# Minibinder design against a Gymnopus androsaceus Tyr recombinase domain-containing protein

The target was a Tyr recombinase domain-containing protein from Gymnopus androsaceus JB14, possibly a single domain of it.

Target sequence: MDAAVSEKTNRRKLLYTAEFLDWAGEQGLHEEDVLPPSEATLCNYAALFAGKLAGGTTRAKLSAVKSWVQRRGLVWNGRDSLRNVLSGVERRAPSSSFREQRPPVKKEHLSILFDELDLSDACGLDRALAAASAGCFYSQLRGGEIFPPSADPNDYDSSSFPTVKDLRPPNKNGDRKLKLPKTKVSQSRGEEVIYSPQPGRTSPTRAWREHIRVNRLGPDDPLMAYREDNGELKVLTKPTFLKRCNAVWSKHNIPRMTGHCFRIGGTTHYLVIGIPPDVVKALGRWKSDAFLRYWRDLESLASIHLHLTFRLPNAHTARTLHTSSRPILPSFYHSVFHFTAKSDWPAQL

Starting binder sequence: MREDFDAVEKLAKEAGASPEFLRLWETMLNMIDYAALEGDREAEEFLERAARRMIRELKEFKRTGDEEEFDRRVERYYDYVVRRYEEFFR

Here is the predicted structure of the unmutated complex.
Amino acid sequence: MDAAVSEKTNRRKLLYTAEFLDWAGEQGLHEEDVLPPSEATLCNYAALFAGKLAGGTTRAKLSAVKSWVQRRGLVWNGRDSLRNVLSGVERRAPSSSFREQRPPVKKEHLSILFDELDLSDACGLDRALAAASAGCFYSQLRGGEIFPPSADPNDYDSSSFPTVKDLRPPNKNGDRKLKLPKTKVSQSRGEEVIYSPQPGRTSPTRAWREHIRVNRLGPDDPLMAYREDNGELKVLTKPTFLKRCNAVWSKHNIPRMTGHCFRIGGTTHYLVIGIPPDVVKALGRWKSDAFLRYWRDLESLASIHLHLTFRLPNAHTARTLHTSSRPILPSFYHSVFHFTAKSDWPAQL
Amino acid sequence: MREDFDAVEKLAKEAGASPEFLRLWETMLNMIDYAALEGDREAEEFLERAARRMIRELKEFKRTGDEEEFDRRVERYYDYVVRRYEEFFR
Repeated sequence: MDAAVSEKTNRRKLLYTAEFLDWAGEQGLHEEDVLPPSEATLCNYAALFAGKLAGGTTRAKLSAVKSWVQRRGLVWNGRDSLRNVLSGVERRAPSSSFREQRPPVKKEHLSILFDELDLSDACGLDRALAAASAGCFYSQLRGGEIFPPSADPNDYDSSSFPTVKDLRPPNKNGDRKLKLPKTKVSQSRGEEVIYSPQPGRTSPTRAWREHIRVNRLGPDDPLMAYREDNGELKVLTKPTFLKRCNAVWSKHNIPRMTGHCFRIGGTTHYLVIGIPPDVVKALGRWKSDAFLRYWRDLESLASIHLHLTFRLPNAHTARTLHTSSRPILPSFYHSVFHFTAKSDWPAQL
Repeated sequence: MREDFDAVEKLAKEAGASPEFLRLWETMLNMIDYAALEGDREAEEFLERAARRMIRELKEFKRTGDEEEFDRRVERYYDYVVRRYEEFFR
């Protein structure tokens, strides 16, 4: 009976498709960019595996994406260029120019920001920037989810970006949800992220509160709005945010970061402090296990595993994981470790 | 007015209050400010009273070292803030 083989193949295809979608999200691609994907997008994805995978594994990954696209009745754009790339990947003729290093933002980098920014009540821009940095880090945000495309609130579709009231009321444990608006091109049901109070002054729930207070924002104001000295509202954009962060960090000999570095940083942080991978995956809205490549530091987790005597039953109880009585099995750690490639991991923990 | 944010946190560090106290204090601040956002006209005055109460409790804790009594008093006041917050939104 071939049912077991068919089911194993279907699971593999689902995993490959989820990996593609996670990669696309990391590249800043939206739903319209992957349904259907362009041939250039497919080539860039296939080239990622040059020199890394044996046999026809890269072809199998692209075949899974093809099946996924065609099941939705969409055209497959993979033609001669993709065929050439796949042949080159299989012969191990890589182009090293397509790989980027993307170091994670660390909690210490946030602390440096909070030290250097003007977090008095006089600078609305720096309050917005501090809140955005903590917000992107602790909820693993993608760079486009909170930053409007223009500093003028009249120059963009305000319904596509969060307002103050989308930061939902705290529960009695201090957690807050942030509703991420649906876009006209998105078919998601409106995603939510969660903030919990965190130790120290980089706490996202505090940073959001101080930003809203200092900038005197009302419920319908953009979440990333700030007031200039003349009282005029402007909106913090991604380029302005990154330029200011990197200006601060360059003074401390910290490499330039992109918006993606905050998402990786939050993911890495939660893994390092012992949050279960399934919980980190749910919190970050990861579609595959590829994020586990950021879990390089099992050795630093060795001292933590004595505190990981339990397994969290579901994602919404993440802060209670320390009360579970069930130990985490060594085979779970070993299995996860085999997916964590070496060279892209943070150096310090 | 603004002394409430810095004074409570500074005193908490000086008194050796646990990270749990800081989490509860931040949560109280967020609850009071969210009620203000939703039209609670008493929220600013209540915030000032809450800050003064936490300063008194922290000063007593610093003086006595009695962590169990401090935790009990803070938790009781936290429960009061939560009840007031929930009643506003009923």

Nothing was measured in the lab, and every structure and outcome here is a computer prediction.

## Helix 2 and the binder's N-terminus

Step 1 combined N30H and L37F in the binder's second helix. Asn30 had rested against target Arg209, and Leu37 against target Val164, Gly218 and Pro219. With both mutations, predicted binding weakened. The binder shifted, and His30 touched target Pro170, Thr205 and Arg209 and hydrogen-bonded to Arg176, while Phe37 kept the leucine's partners. The shift brought binder Arg2 near target Arg209, a possible source of repulsion, but neither mutation could be blamed alone.

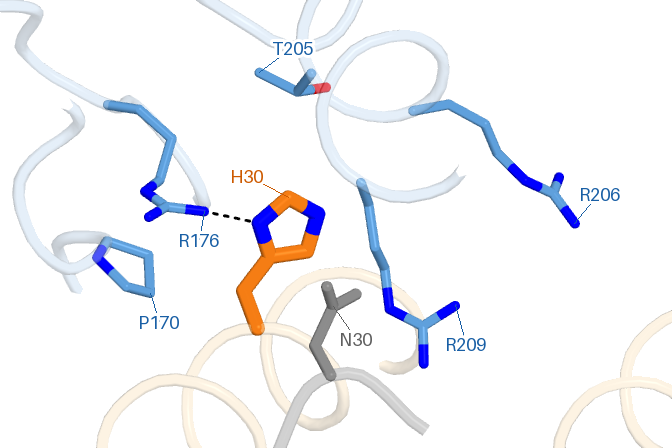
N30H beside target Pro170, Arg176, Thr205, Arg206 and Arg209, with the old side chain gray, the new one orange and target residues blue. These views use one predicted model apiece and draw its polar contacts as dashes; some don't hold up in repeat predictions, and the text doesn't count them.

Step 2 made R2Y in the binder's N-terminal loop. Arg2 had formed a salt bridge with target Asp121 while lying against the like-charged Arg213. The variant's predicted grip was looser than that of the parent sequence, the best design so far. The model could not place it reliably. Losing the salt bridge may have outweighed any relief from repulsion.

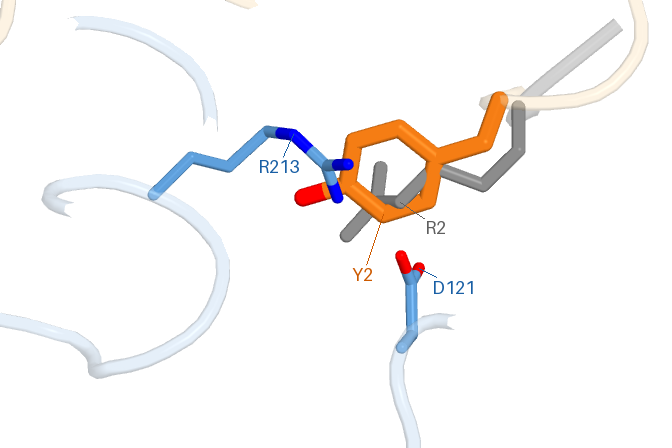
R2Y laid onto the earlier pose, near target Asp121 and Arg213.

Step 3 made E26Y in helix 2. Glu26 had hydrogen-bonded to target Ser203, Thr205 and the backbone of Arg206, and also rested against the latter two. Per the model, the mutation probably impaired recognition severely. No dependable binding position emerged, perhaps because a bulky neutral ring could not replace a carboxylate accepting several hydrogen bonds.

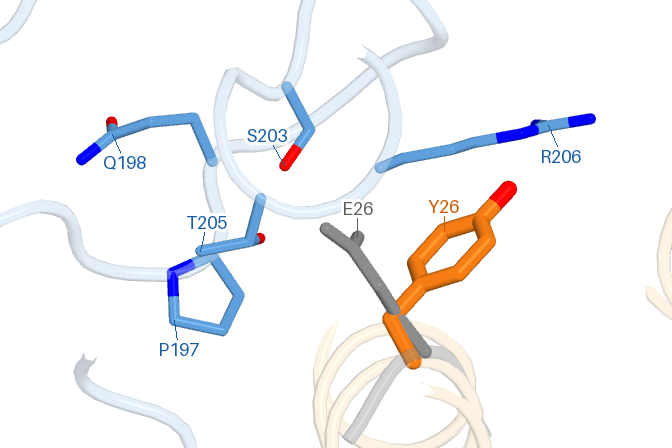
E26Y laid onto the earlier pose, near target Ser203, Thr205 and Arg206.

Step 4 tried E26Q at the same hydrogen-bonding site. Making this mutation sent predicted binding sharply down and left the binder's placement uncertain. Glutamine is nearly the shape of glutamate, so the result suggested that the negative charge mattered beside this arginine-rich surface.

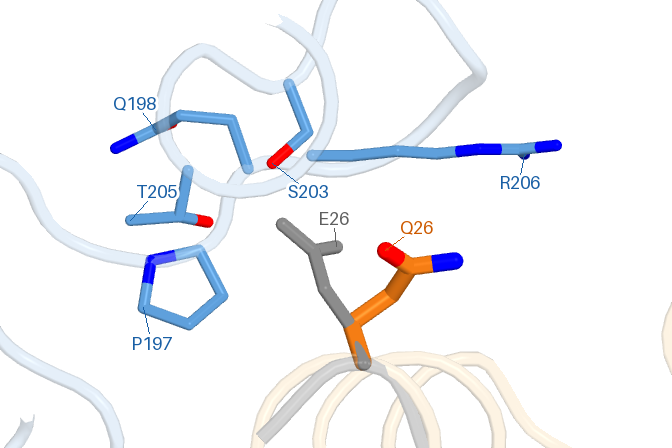
E26Q laid onto the earlier pose, near target Ser203, Thr205 and Arg206.

Step 5 made L37E, replacing the leucine that lay against target Val164, Gly218 and Pro219. As far as predicted binding went, it was highly detrimental. The model found no convincing arrangement. A carboxylate on this largely nonpolar patch would probably give up water without gaining a partner.

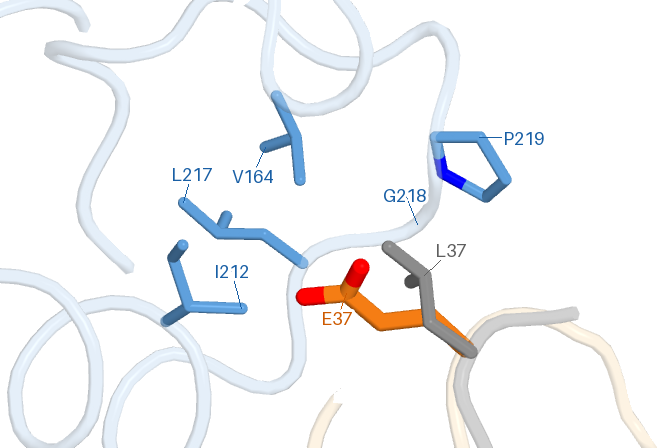
L37E laid onto the earlier pose, near target Val164, Gly218 and Pro219.

Step 6 returned to the glutamate beside target Ser203, Thr205 and Arg206 with E26F. With this mutation, predicted binding weakened greatly, and the complex was poorly defined. Phenylalanine offered neither charge nor side-chain hydrogen bonds, which likely left it ill suited to this polar site.

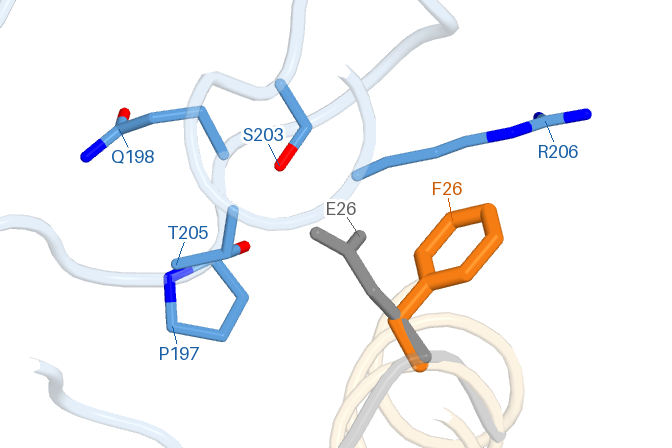
E26F laid onto the earlier pose, near target Ser203, Thr205 and Arg206.

Step 7 replaced the same hydrogen-bonding glutamate with a small polar residue, E26S. This variant's modelled grip was much looser than before, with no trustworthy placement. Since serine fared badly too, bulk alone seemed an unlikely explanation at this position. Every replacement had removed the charge.

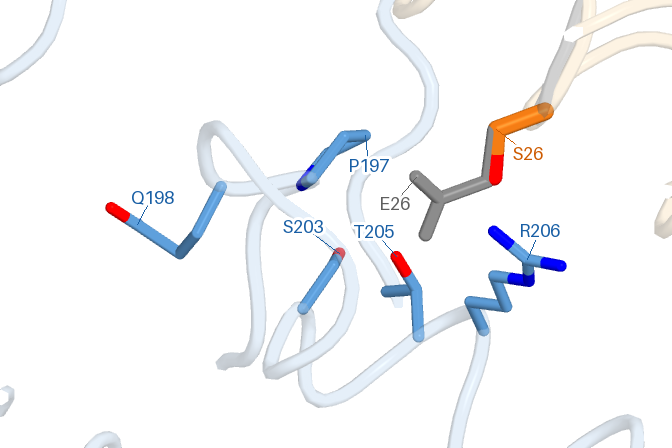
E26S laid onto the earlier pose, near target Ser203, Thr205 and Arg206.

Step 8 made T27L in helix 2, where Thr27 had sat against target Gly174. Per the model, it probably did serious harm to recognition. The binder's position was unresolved. Glycine lets a neighbor approach the backbone closely, so there may have been no room for the longer leucine.

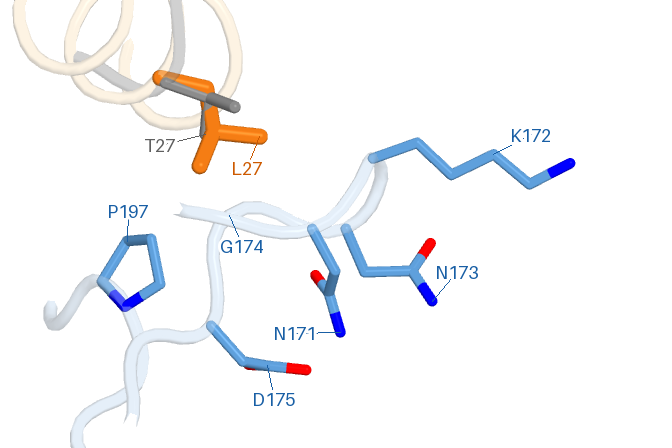
T27L laid onto the earlier pose, near the target loop from Asn171 to Asp175.

Step 9 paired D33N with L37I. Asp33 had leaned on target Arg209 and formed a salt bridge with it, while Leu37 covered target Val164, Gly218 and Pro219. Making both mutations drove predicted binding far down and gave no reliable complex. The lost charge, isoleucine's different branching, or both could have been responsible.

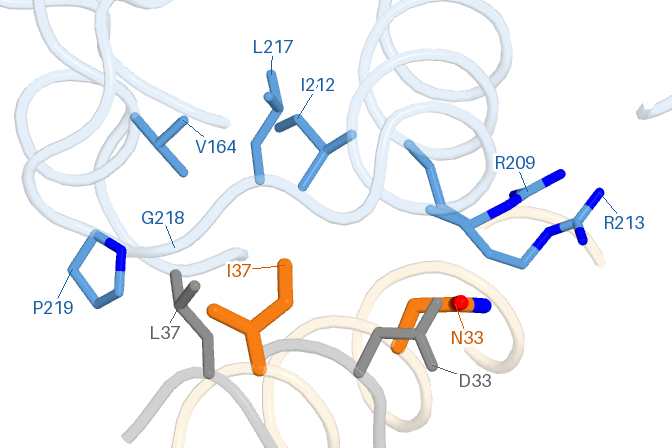
D33N and L37I with target Val164, Arg209, Gly218 and Pro219.

## Helix 2 from its start to the Arg176 and Arg209 patch

Step 10 made P19L at the beginning of helix 2. Pro19 had no lasting contact with the target. For predicted binding, the mutation was highly beneficial, and this variant became the parent sequence. Leu19 had no lasting contact either, so the contacts did not explain the gain. Leucine may have changed how the helix began or sat within the binder.

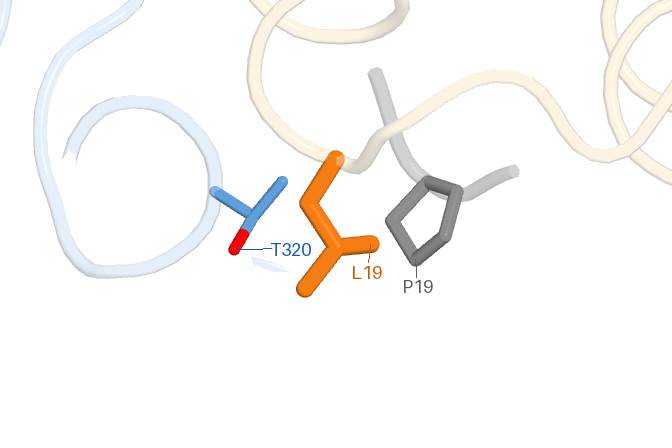
P19L with target Thr320.

Step 11 made N30D. In the new parent sequence, Asn30 touched target Pro170 and Arg209. With this mutation, predicted binding improved, and it was carried forward alongside P19L. Asp30 kept both contacts and added salt bridges to target Arg176 and Arg209, so the gain probably came from placing a negative charge between two arginines. The binder also shifted, and its Glu26 traded contacts with target Thr205 and Arg206 for a salt bridge to Arg209.

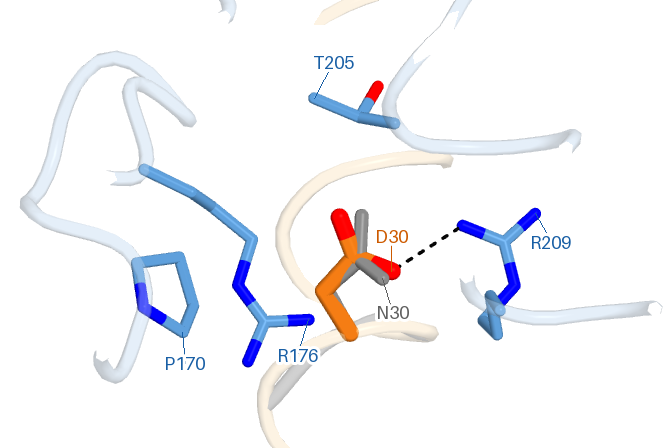
N30D with the old binder laid onto the new pose, near target Pro170, Arg176, Thr205 and Arg209.

## The proline loop and the neighboring arginines

Step 12 combined Y34V in helix 2 with E67W in helix 4. In the parent sequence, Tyr34 lay on target Pro169 and Glu67 formed a salt bridge with target Lys342. The double variant's predicted grip was much looser than before. Val34 still touched Pro169, but Trp67 found no stable partner, and binder Leu37 lost target Val164. Either the smaller side chain at 34 or the missing salt bridge might have accounted for the drop.

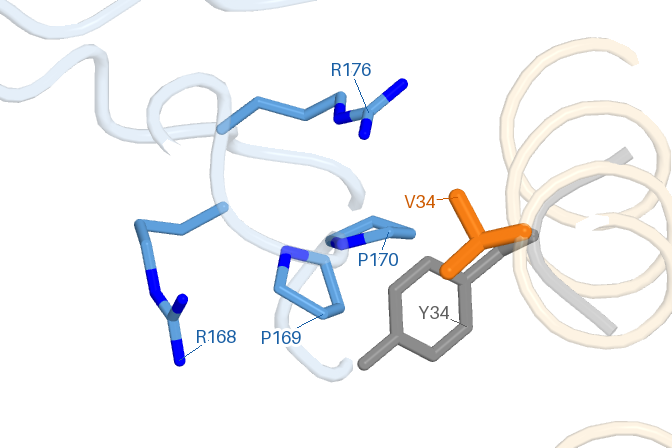
Y34V with target Arg168, Pro169, Pro170 and Arg176.

Step 13 made D30T, replacing the aspartate that touched target Pro170 and bridged Arg176 and Arg209. Per the model, it probably impaired recognition badly. No dependable structure of the complex resulted. Neutral threonine could form neither salt bridge, and its branching may also have suited the helix less well.

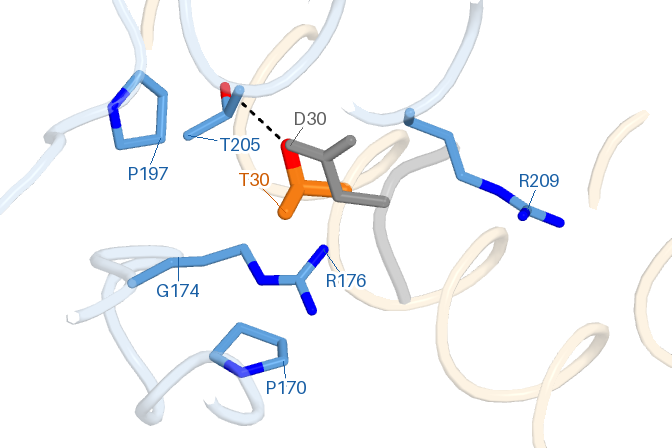
D30T with target Pro170, Arg176, Thr205 and Arg209.

Step 14 tried E26Y again, now in a parent sequence whose Glu26 formed a salt bridge with target Arg209. Making the mutation here lowered predicted binding steeply. Tyr26 only grazed target Arg206, and binder Asp30 no longer nestled against Arg209. The charge at 26 thus appeared to matter in both arrangements of the interface.

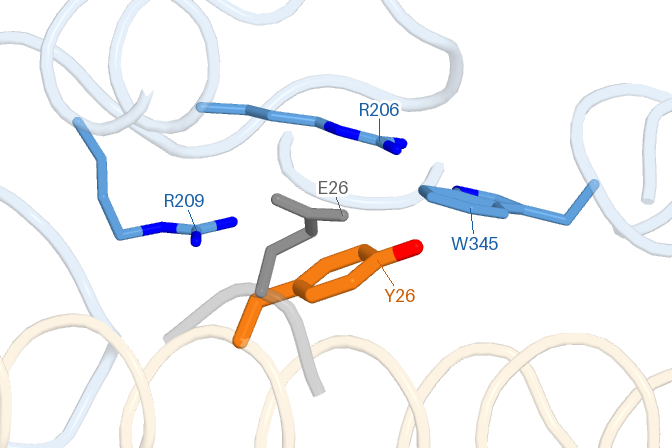
E26Y with target Arg206, Arg209 and Trp345.

Step 15 combined R23I and Y34W, both in helix 2. Arg23 had lain against target Pro197, Phe337 and His338, and Tyr34 against target Pro169. As far as predicted binding went, the pair was beneficial, and both mutations entered the parent sequence. Ile23 kept Pro197 and Phe337, while Trp34 reached target Arg168 as well as Pro169.

The binder shifted, bringing its Thr27 onto target Pro170, its Tyr78 onto target Lys172 and its Asp79 into a salt bridge with that lysine. Binder Arg2 also moved away from target Arg213. Isoleucine plausibly suited its nonpolar neighbors and tryptophan covered more of the loop, but neither was tested alone.

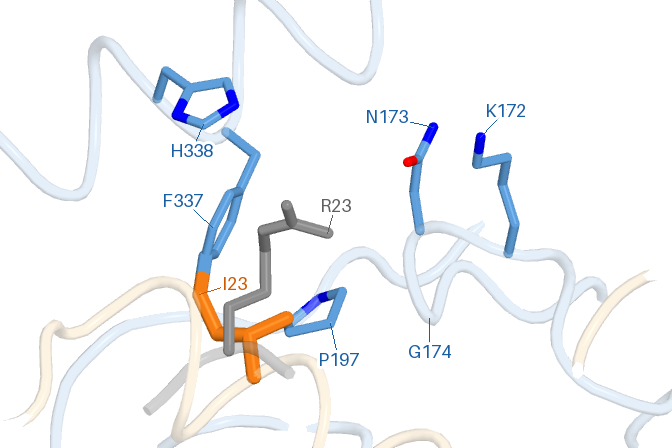
R23I with target Pro197, Phe337 and His338.

Step 16 made D33L. By then, Asp33 rested against target Arg209 without a salt bridge. With this mutation, predicted binding weakened greatly. Leu33 still touched Arg209, but the binder moved. Its Ala17 backbone gained a hydrogen bond to target Trp345 and its Glu26 settled against Arg209, while Asp79 lost target Lys172, Tyr85 lost target Pro170, and Arg2 again approached target Arg213. The aspartate's charge may have helped orient the binder even without a direct bridge.

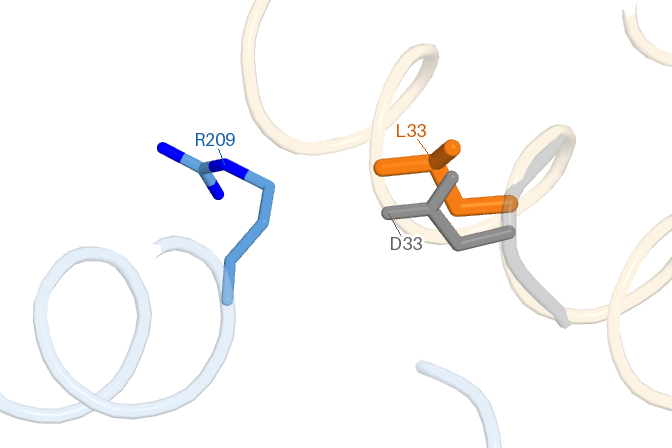
D33L with target Arg209.

## The resulting design

The best design came from step 15 and carried P19L, R23I, N30D and Y34W. It was predicted to bind far better than the starting binder, and the model was confident of its interface.

Final binder sequence: MREDFDAVEKLAKEAGASLEFLILWETMLDMIDWAALEGDREAEEFLERAARRMIRELKEFKRTGDEEEFDRRVERYYDYVVRRYEEFFR

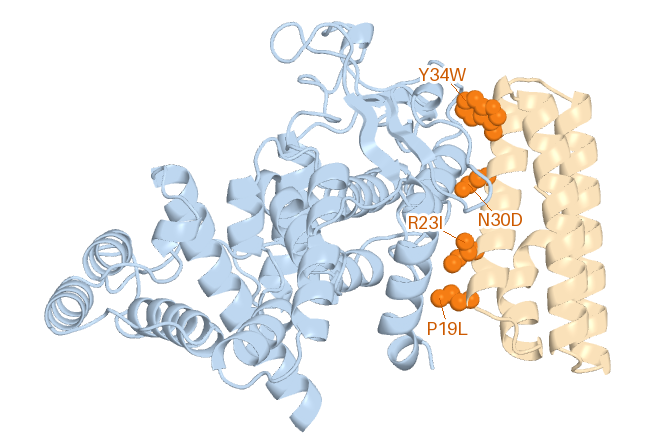
The whole final complex, with the target pale blue, the binder pale orange and the side chains that differ from the start as orange spheres.

## What the predictions favored

The predictions favored an acidic face on helix 2 against the target's arginines. Binder Glu26 bridged Arg206 and Arg209, Asp30 bridged Arg176 and Arg209, and Asp33 lay against Arg209. Glu9 in helix 1 added a salt bridge to Arg206.

Around this center, the modelled interface relied on mostly nonpolar packing. Binder Leu37 lay on target Val164, Gly218 and Pro219, and the small Thr27 on Pro170 and Gly174. Ile23 on Pro197 and Phe337 and the large aromatic Trp34 on Arg168 and Pro169 were supported only as a pair. Leucine was strongly preferred to proline at 19, despite making no lasting contact. In helix 4, Tyr78, Asp79 and Val82 met target Lys172 and Tyr85 met Pro170, though none of these was varied.

The predictions argued against neutral replacements at binder positions 26, 30 and 33, even one as similar as glutamine at 26. They also disfavored glutamate at 37, a longer side chain such as leucine at 27 and, less strongly, tyrosine in place of Arg2.